Researcher: The target is a DNA-binding MarR family transcriptional regulator from Pseudomonadota.

Target sequence: MTETVQRARESELVLSEFVPFRLSVLSNTVSEGIAAQYRERFGLTIPQWRVIAVLGQSPDLAAKAIAARTAMDKVAVSRAVAGLLEAGRIERRVSPADGRSSRLSLTEAGRAIYDEVAVIARSYEAELLSVLSGKEREVLNRMLDRLAKQASPSGLW

Starting nanobody, numbered sequentially: QVQLVESGGGLVQPGGSLRLSCAASGSTFGIILMGWYRQAPGEQRESVASMGSSGSTFYADSVKGRFTISRDNAKNTVALQMNSLKPEDTAVYYCHALQLINLKLTNYWGQGTQVTVSS

Predicted structure:
Amino acid sequence: MTETVQRARESELVLSEFVPFRLSVLSNTVSEGIAAQYRERFGLTIPQWRVIAVLGQSPDLAAKAIAARTAMDKVAVSRAVAGLLEAGRIERRVSPADGRSSRLSLTEAGRAIYDEVAVIARSYEAELLSVLSGKEREVLNRMLDRLAKQASPSGLW
Amino acid sequence: QVQLVESGGGLVQPGGSLRLSCAASGSTFGIILMGWYRQAPGEQRESVASMGSSGSTFYADSVKGRFTISRDNAKNTVALQMNSLKPEDTAVYYCHALQLINLKLTNYWGQGTQVTVSS
């Protein structure tokens, strides 16, 4: 019998009750559920798809912006970008405002891939969320927004 | 649980046309994409064209402007109009469907139909 229940809770990390772990497992499960399809169809890795997905939303991004938006480390972004450039799925150009950095955008081929995988991804999401009411979906989105803002780095940097 | 039946393959001269048709039957609920793949001897199977349930179409670069995917007269039926055929288009063509049920994505394949473009 636990003599100090409060002390056990404060000192113990129960992963099945740890919200960040639960979110990570859900995210990975969804990502794997979709990834087999784009790997088979286009030879895409998960990091490569994330780069394509971000560029489908916002063209003309530097690698640093892609890393931030995908929550991927710099090496993973660099490797994914290199593979996509070699396959002609994204293109690079030098920014006129900043000659030190290059900007990345989808090519026509990359856009076609983005559009096709998006059908799969949106269908998967619709089915995933079908166990929730419209109200529950609104609350979920609001809670995710609040948690994301709380987890943001402070303005000191 | 989904059965795909192709038809329309055959032998044609370069510059000619063929129309492939594919009908899906069985448990067809949840099909989100249908389309065509092809495989030439000694090569990997490659996507040729696909269509989403909302009517979006997608094509391989090698066939753009020459091939058109469309729906036939029945739900879950697609056709591939192949014009300006080249010897490089010679392959076995497979109908493909992607089904999503209970977060499980399942690929279904037809038996294939031979297309031969020969001078």
């Amino acid at each position: 019998m636990t003599e100090t229940v409060q002390r056990a809770r404060e000192s113990e990390l129960v992963l099945s009750e740890f919200v960040p772990f639960r979110l990570s497992v859900l995210s990975n499960t969804v990502s794997e559920g979709i990834a087999a399809q784009y790997r088979e169809r286009f030879g895409l890795t998960i990091p490569q798809w994330r780069v394509i997905a971000v560029l489908g939303q916002s063209p003309d991004l530097a690698a640093k912006a892609i890393a931030a938006r995908t929550a991927m480390d710099k090496v993973a972004v660099s490797r994914a970008v290199a593979g996509l450039l070699e396959a002609g799925r994204i293109e690079r150009r030098v920014s006129p405002a900043d000659g030190r950095s290059s900007r990345l955008s989808l090519t026509e081929a990359g856009r076609a891939i983005y559009d096709e995988v998006a059908v799969i991804a949106r269908s998967y999401e619709a089915e995933l969320l079908s166990v929730l009411s419209g109200k529950e979906r609104e609350v979920l989105n609001r809670m995710l927004d609040r948690l994301a803002k709380q987890a943001s780095p402070s303005g000191l940097w | 649980q989904v059965q795909l039946v192709e038809s329309g393959g055959g032998l044609v001269q370069p510059g000619g046309s063929l129309r492939l048709s594919c009908a899906a039957s069985g448990s067809t609920f949840g099909i989100i994409l249908m389309g065509w793949y092809r495989q030439a001897p000694g090569e990997q199977r490659e996507s040729v064209a696909s269509m989403g349930s909302s009517g979006s179409t997608f094509y391989a670069d090698s066939v753009k402007g020459r091939f058109t995917i469309s729906r036939d007269n029945a739900k879950n039926t697609v056709a591939l109009q192949m014009n300006s055929l080249k010897p490089e288009d010679t392959a076995v063509y497979y109908c493909h469907a992607l089904q999503l049920i209970n977060l499980k994505l399942t690929n279904y394949w037809g038996q294939g139909t031979q297309v031969t473009v020969s001078s």

Modeller: All structures and binding effects here come from computational prediction, not laboratory measurement.

Researcher: What does S54E do in the binder's CDR2?

Modeller: Computed binding is essentially unchanged, so the starting design remains the running best. Ser54 has no steady contact, while glutamate touches the target's Val119 and forms a salt bridge with Arg122. Those contacts don't explain the lack of gain.

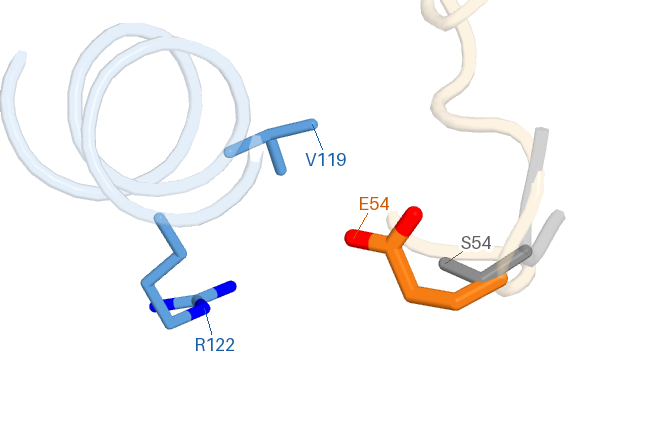
S54E beside target Val119 and Arg122, with the old side chain gray, the new one orange and target residues blue. Throughout, dashed lines are the polar contacts of just the one model drawn; only those that persist from model to model count as bonds in the text.

Researcher: And F58W, also in CDR2?

Modeller: It is predicted to weaken binding. Phe58 rests against the target's Asp115, Glu116 and Val119, whereas tryptophan meets Phe42, Ala112 and Ile113. The larger ring apparently cannot occupy the same spot.

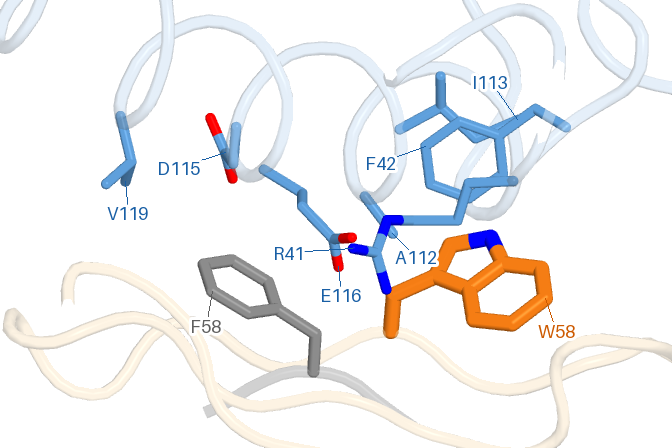
F58W with target Phe42, Ala112, Ile113, Asp115, Glu116 and Val119.

Researcher: What about I32F in CDR1?

Modeller: The calculation disfavors it. Both side chains contact the target's Ile120 and Ser123. Binder Asn107 gains a hydrogen bond to target Glu40, but binder Leu105 loses Ile120, suggesting that the ring disturbs neighboring packing.

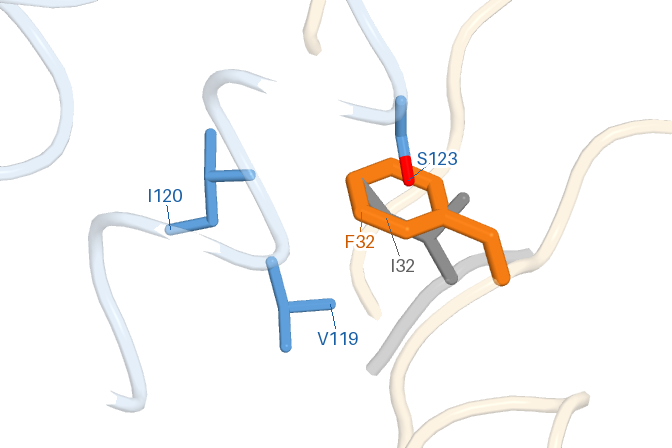
I32F with target Val119, Ile120 and Ser123.

Researcher: And the smaller I32V?

Modeller: Computed binding goes down. Valine, one carbon shorter, keeps the target's Ser123 but misses Ile120, which binder Leu33 also loses. Isoleucine seems to offer reach without excess bulk.

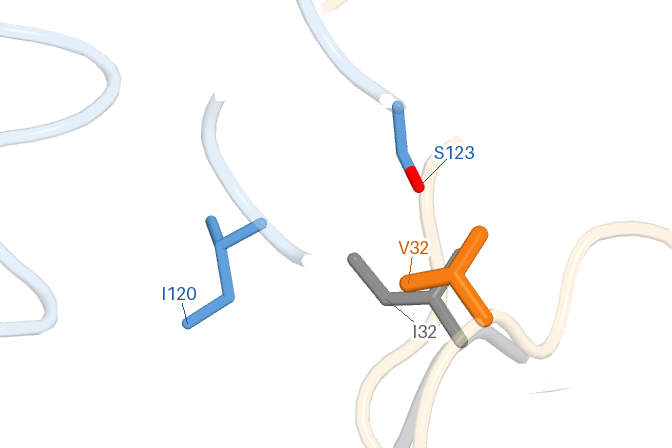
I32V with target Ile120 and Ser123.

Researcher: How does L105N in CDR3 fare?

Modeller: It is expected to reduce affinity. Leucine lies against the target's Gln37 and Ile120; asparagine only hydrogen-bonds to Gln37. The binder shifts, exchanging several polar contacts, and its Leu98 loses Ile120 too. The new bonds probably cannot repay the lost hydrophobic packing.

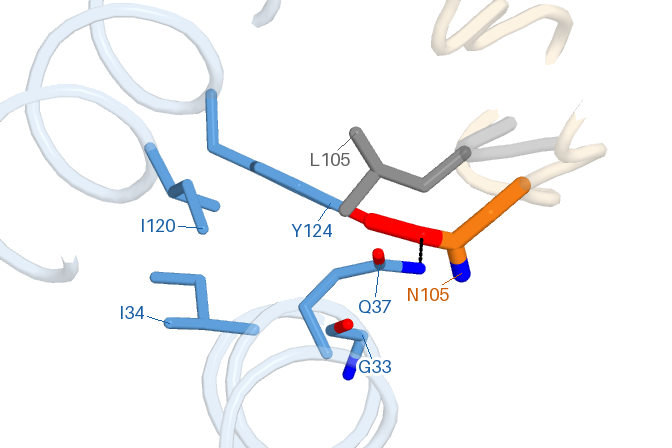
L105N with target Gln37, Ile120 and Tyr124.

Researcher: And L100N, in the same loop?

Modeller: This change is computed to be unfavorable. Leu100 covers the target's Ser123, Tyr124 and Glu127, but asparagine retains only Glu127. Binder Leu33 and Leu105 lose Ile120, and Leu103 loses its backbone hydrogen bond to Glu127, so Leu100 may brace the wider interface.

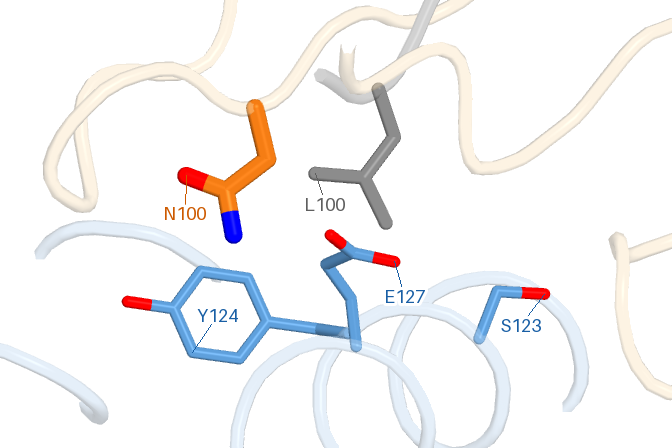
L100N with target Ser123, Tyr124 and Glu127.

Researcher: What does H96R do in CDR3?

Modeller: Computed binding drops. Histidine only grazes the target's Arg41. Arginine hydrogen-bonds to Gln37 and forms a salt bridge with Glu116, but brings positive charge close to Arg41, while binder Ser50 loses its bond to Glu116. Repulsion and competition may outweigh the gains.

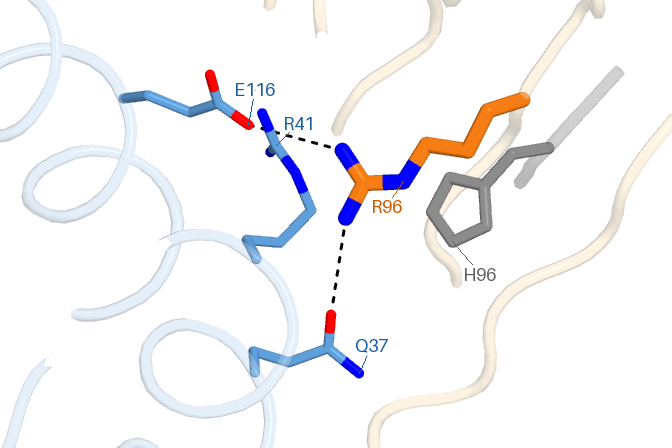
H96R with target Gln37, Arg41 and Glu116.

Researcher: Back in CDR2, what about F58L?

Modeller: The mutant is predicted to bind more weakly. Leucine keeps the target's Asp115 and Glu116 but trades Val119 for Ala112, and the salt bridge from binder Lys64 to target Glu108 disappears. Phenylalanine seems to fit better than either a smaller or a larger substitute.

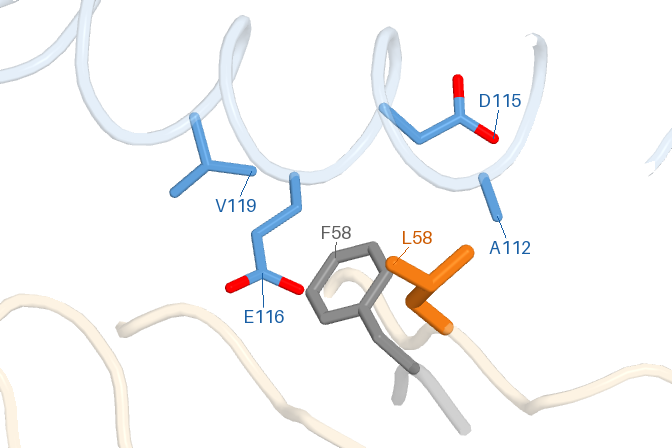
F58L with target Ala112, Asp115, Glu116 and Val119.

Researcher: And L100F?

Modeller: It is strongly disfavored by the calculation. Leucine's packing against target Ser123, Tyr124 and Glu127 gives way to a complex that cannot be placed reliably. Since asparagine also falls short, both shape and hydrophobicity probably matter here.

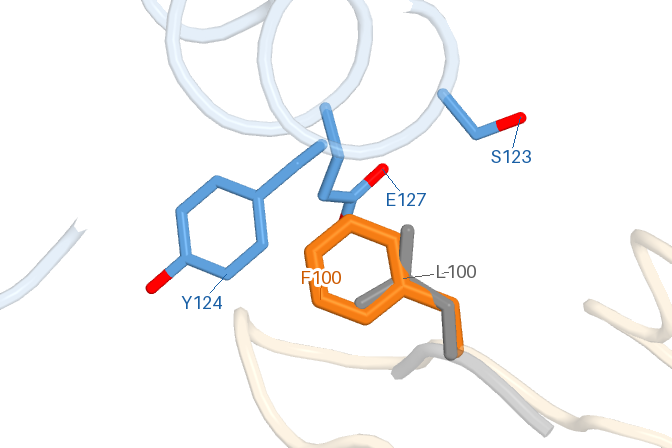
L100F with target Ser123, Tyr124 and Glu127.

Researcher: How about L98I in CDR3?

Modeller: It is expected to reduce affinity. Both isomers contact the target's Gln37 and Ile120. Binder Tyr37 gains contact with target Arg41, but binder Leu33 loses Ile120. Branching nearer the backbone may unsettle that hydrophobic cluster.

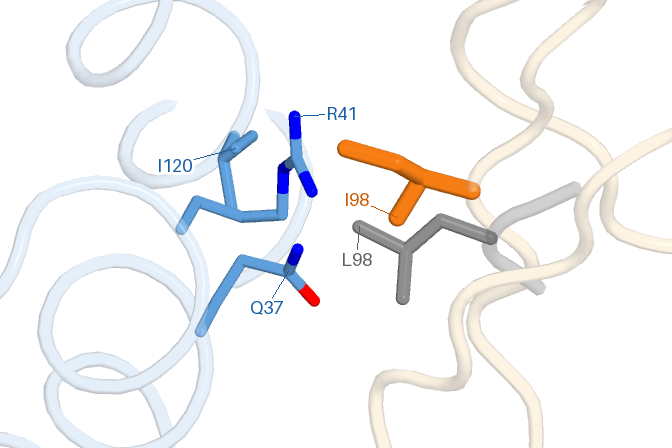
L98I with target Gln37, Arg41 and Ile120.

Researcher: What happens with N102P in CDR3?

Modeller: Computed binding falls sharply, with no dependable binding geometry. Asn102 makes a backbone hydrogen bond to the target's Glu127. Proline lacks an amide hydrogen and restricts the backbone, either of which could disrupt this loop.

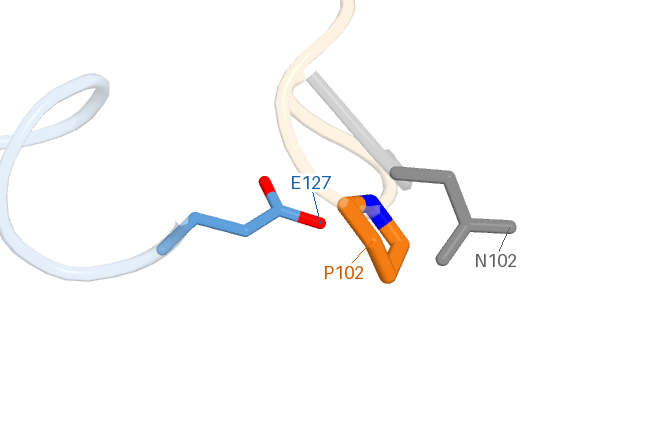
N102P laid onto the earlier design's pose, with target Glu127.

Researcher: And L98H?

Modeller: This is computed to be highly unfavorable. The mutant's placement is too uncertain to assign contacts, but a polar ring plausibly makes a poor replacement for leucine against the target's Ile120.

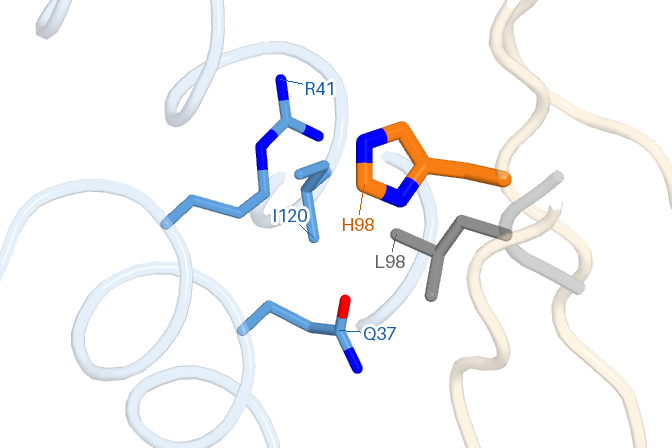
L98H with target Gln37, Arg41 and Ile120.

Researcher: What about L33G in CDR1?

Modeller: It is predicted to weaken binding greatly, and no trustworthy pose emerges. Leu33 sits against the target's Val119 and Ile120. Glycine has no side chain to cover them and may also loosen the loop.

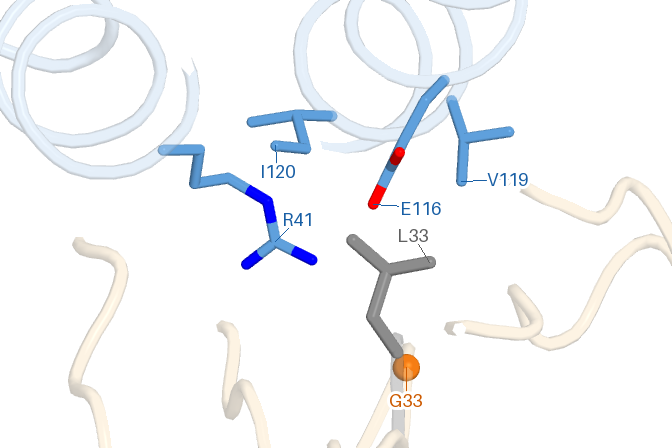
L33G laid onto the earlier design's pose, with target Arg41, Glu116, Val119 and Ile120.

Researcher: And N107H in CDR3?

Modeller: The calculation heavily disfavors it. Asn107 hydrogen-bonds to the target's Gln37, while the histidine mutant has no credible pose. Histidine can form hydrogen bonds too, but perhaps lacks the geometry this site needs.

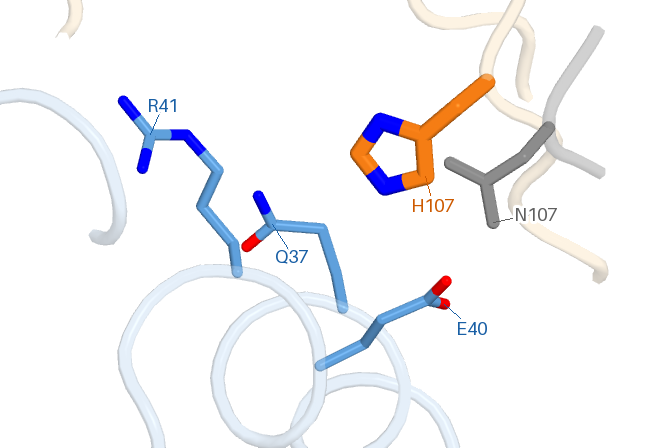
N107H with target Gln37, Glu40 and Arg41.

Researcher: What does L103I do in that loop?

Modeller: Computed binding goes down. Like leucine, isoleucine touches the target's Tyr124, Glu127 and Leu128 and keeps the backbone hydrogen bond to Glu127, so the contacts leave the decline unexplained.

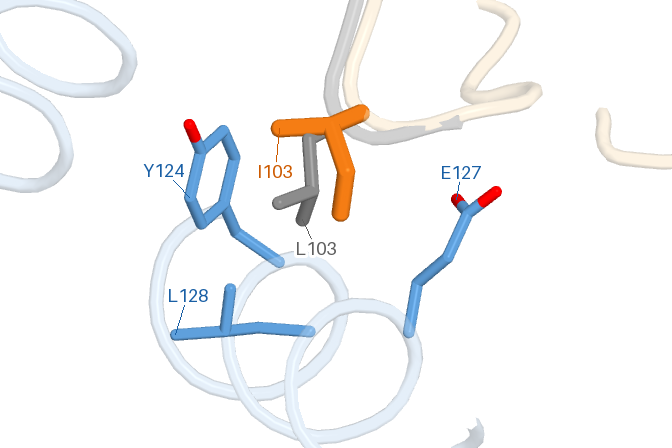
L103I with target Tyr124, Glu127 and Leu128.

Researcher: And L98Y?

Modeller: It is expected to reduce affinity severely. Tyrosine keeps leucine's contacts with target Gln37 and Ile120 and adds hydrogen bonds to Gln37 and Arg41. However, binder Ser50 loses its bond to Glu116, Leu100 leaves Ser123, and Leu103 loses its backbone bond to Glu127. The ring seems to gain locally at its neighbors' expense.

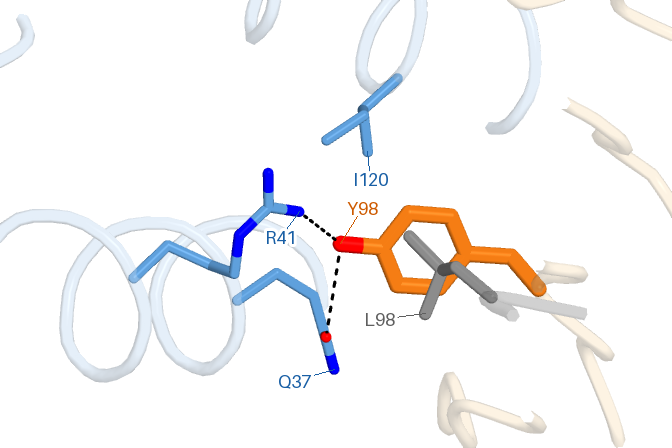
L98Y with target Gln37, Arg41 and Ile120.

Researcher: How does L103S fare?

Modeller: It is predicted to strengthen binding and replaces the starting design as the running best. Serine gives up leucine's contacts with target Tyr124, Glu127 and Leu128, making a backbone hydrogen bond to Tyr124 instead. The pose shifts: binder Ile32 reaches Glu127, Tyr37 meets Arg41, and Ser56 hydrogen-bonds to Arg122. Meanwhile, binder Ser50, Lys64 and Leu100 lose Glu116, Glu108 and Ser123, respectively. A small polar residue may permit a seating that leucine and isoleucine obstruct.

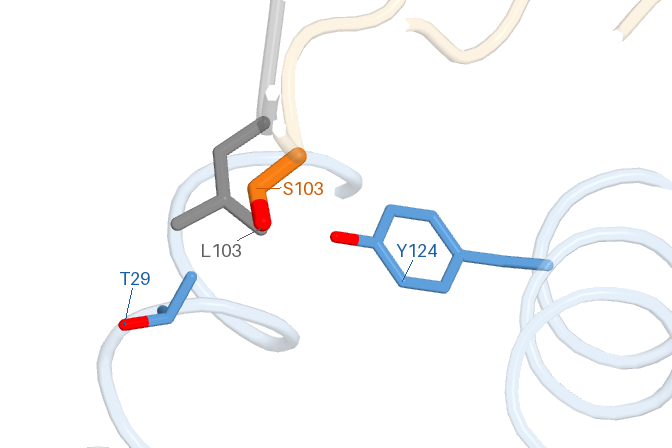
L103S with target Thr29 and Tyr124, the old binder laid onto the new pose.

Researcher: What about S54E on top of L103S?

Modeller: The calculation favors it, so it is carried forward. Ser54 only brushes the target's Ala126, whereas glutamate lies against Arg122 and Ala126 and hydrogen-bonds to Ser123. Binder Ile32 gains a backbone bond to Ser123 and Ser47 bonds to Glu116, although Phe58 loses Val119. This change was neutral earlier, so its value probably depends on the shifted pose.

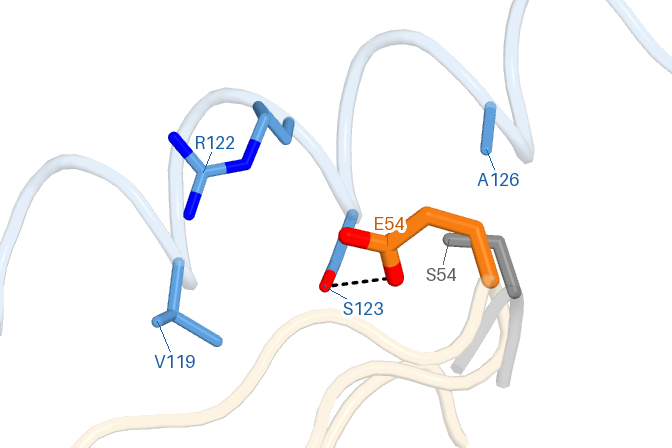
S54E with target Val119, Arg122, Ser123 and Ala126.

Researcher: Which design is best overall?

Modeller: S54E/L103S, which has a confidently modelled interface and far stronger predicted binding than the start.

Final sequence: QVQLVESGGGLVQPGGSLRLSCAASGSTFGIILMGWYRQAPGEQRESVASMGSEGSTFYADSVKGRFTISRDNAKNTVALQMNSLKPEDTAVYYCHALQLINSKLTNYWGQGTQVTVSS

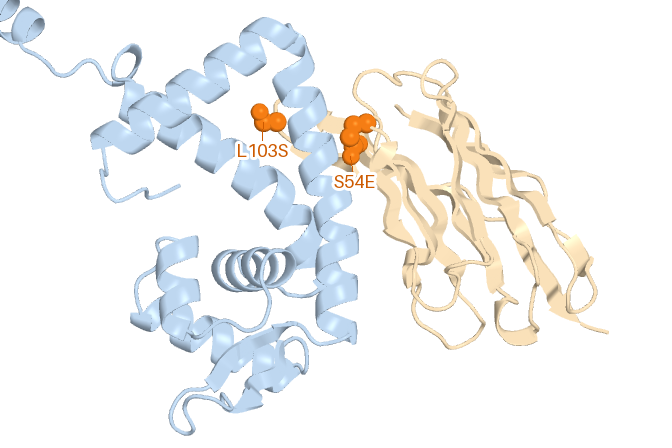
The final complex, target pale blue and binder pale orange, with side chains that differ from the start as orange spheres.

Researcher: What does this target want from a binder?

Modeller: The predictions favor well-fitted aliphatic side chains against its helices: binder Leu33 and Leu98 at target Ile120, and Ile32, Leu100 and Leu105 around Tyr124. They also prefer phenylalanine at binder position 58, against Asp115 and Glu116.

Polar contacts surround this core. Binder Asn107 bonds to target Gln37, and framework residues Tyr37 and Ser47 bond to Glu116. Serine is favored at binder position 103 and, alongside it, glutamate at 54, reaching target Ser123.

Judging from the starting pose, the predictions argue against rings at binder positions 32, 98, 100 and 107, shrinking the core side chains or making them polar, proline at 102, and arginine at 96 beside target Arg41. They favor preserving the fit of the hydrophobic core over adding hydrogen bonds that disturb it.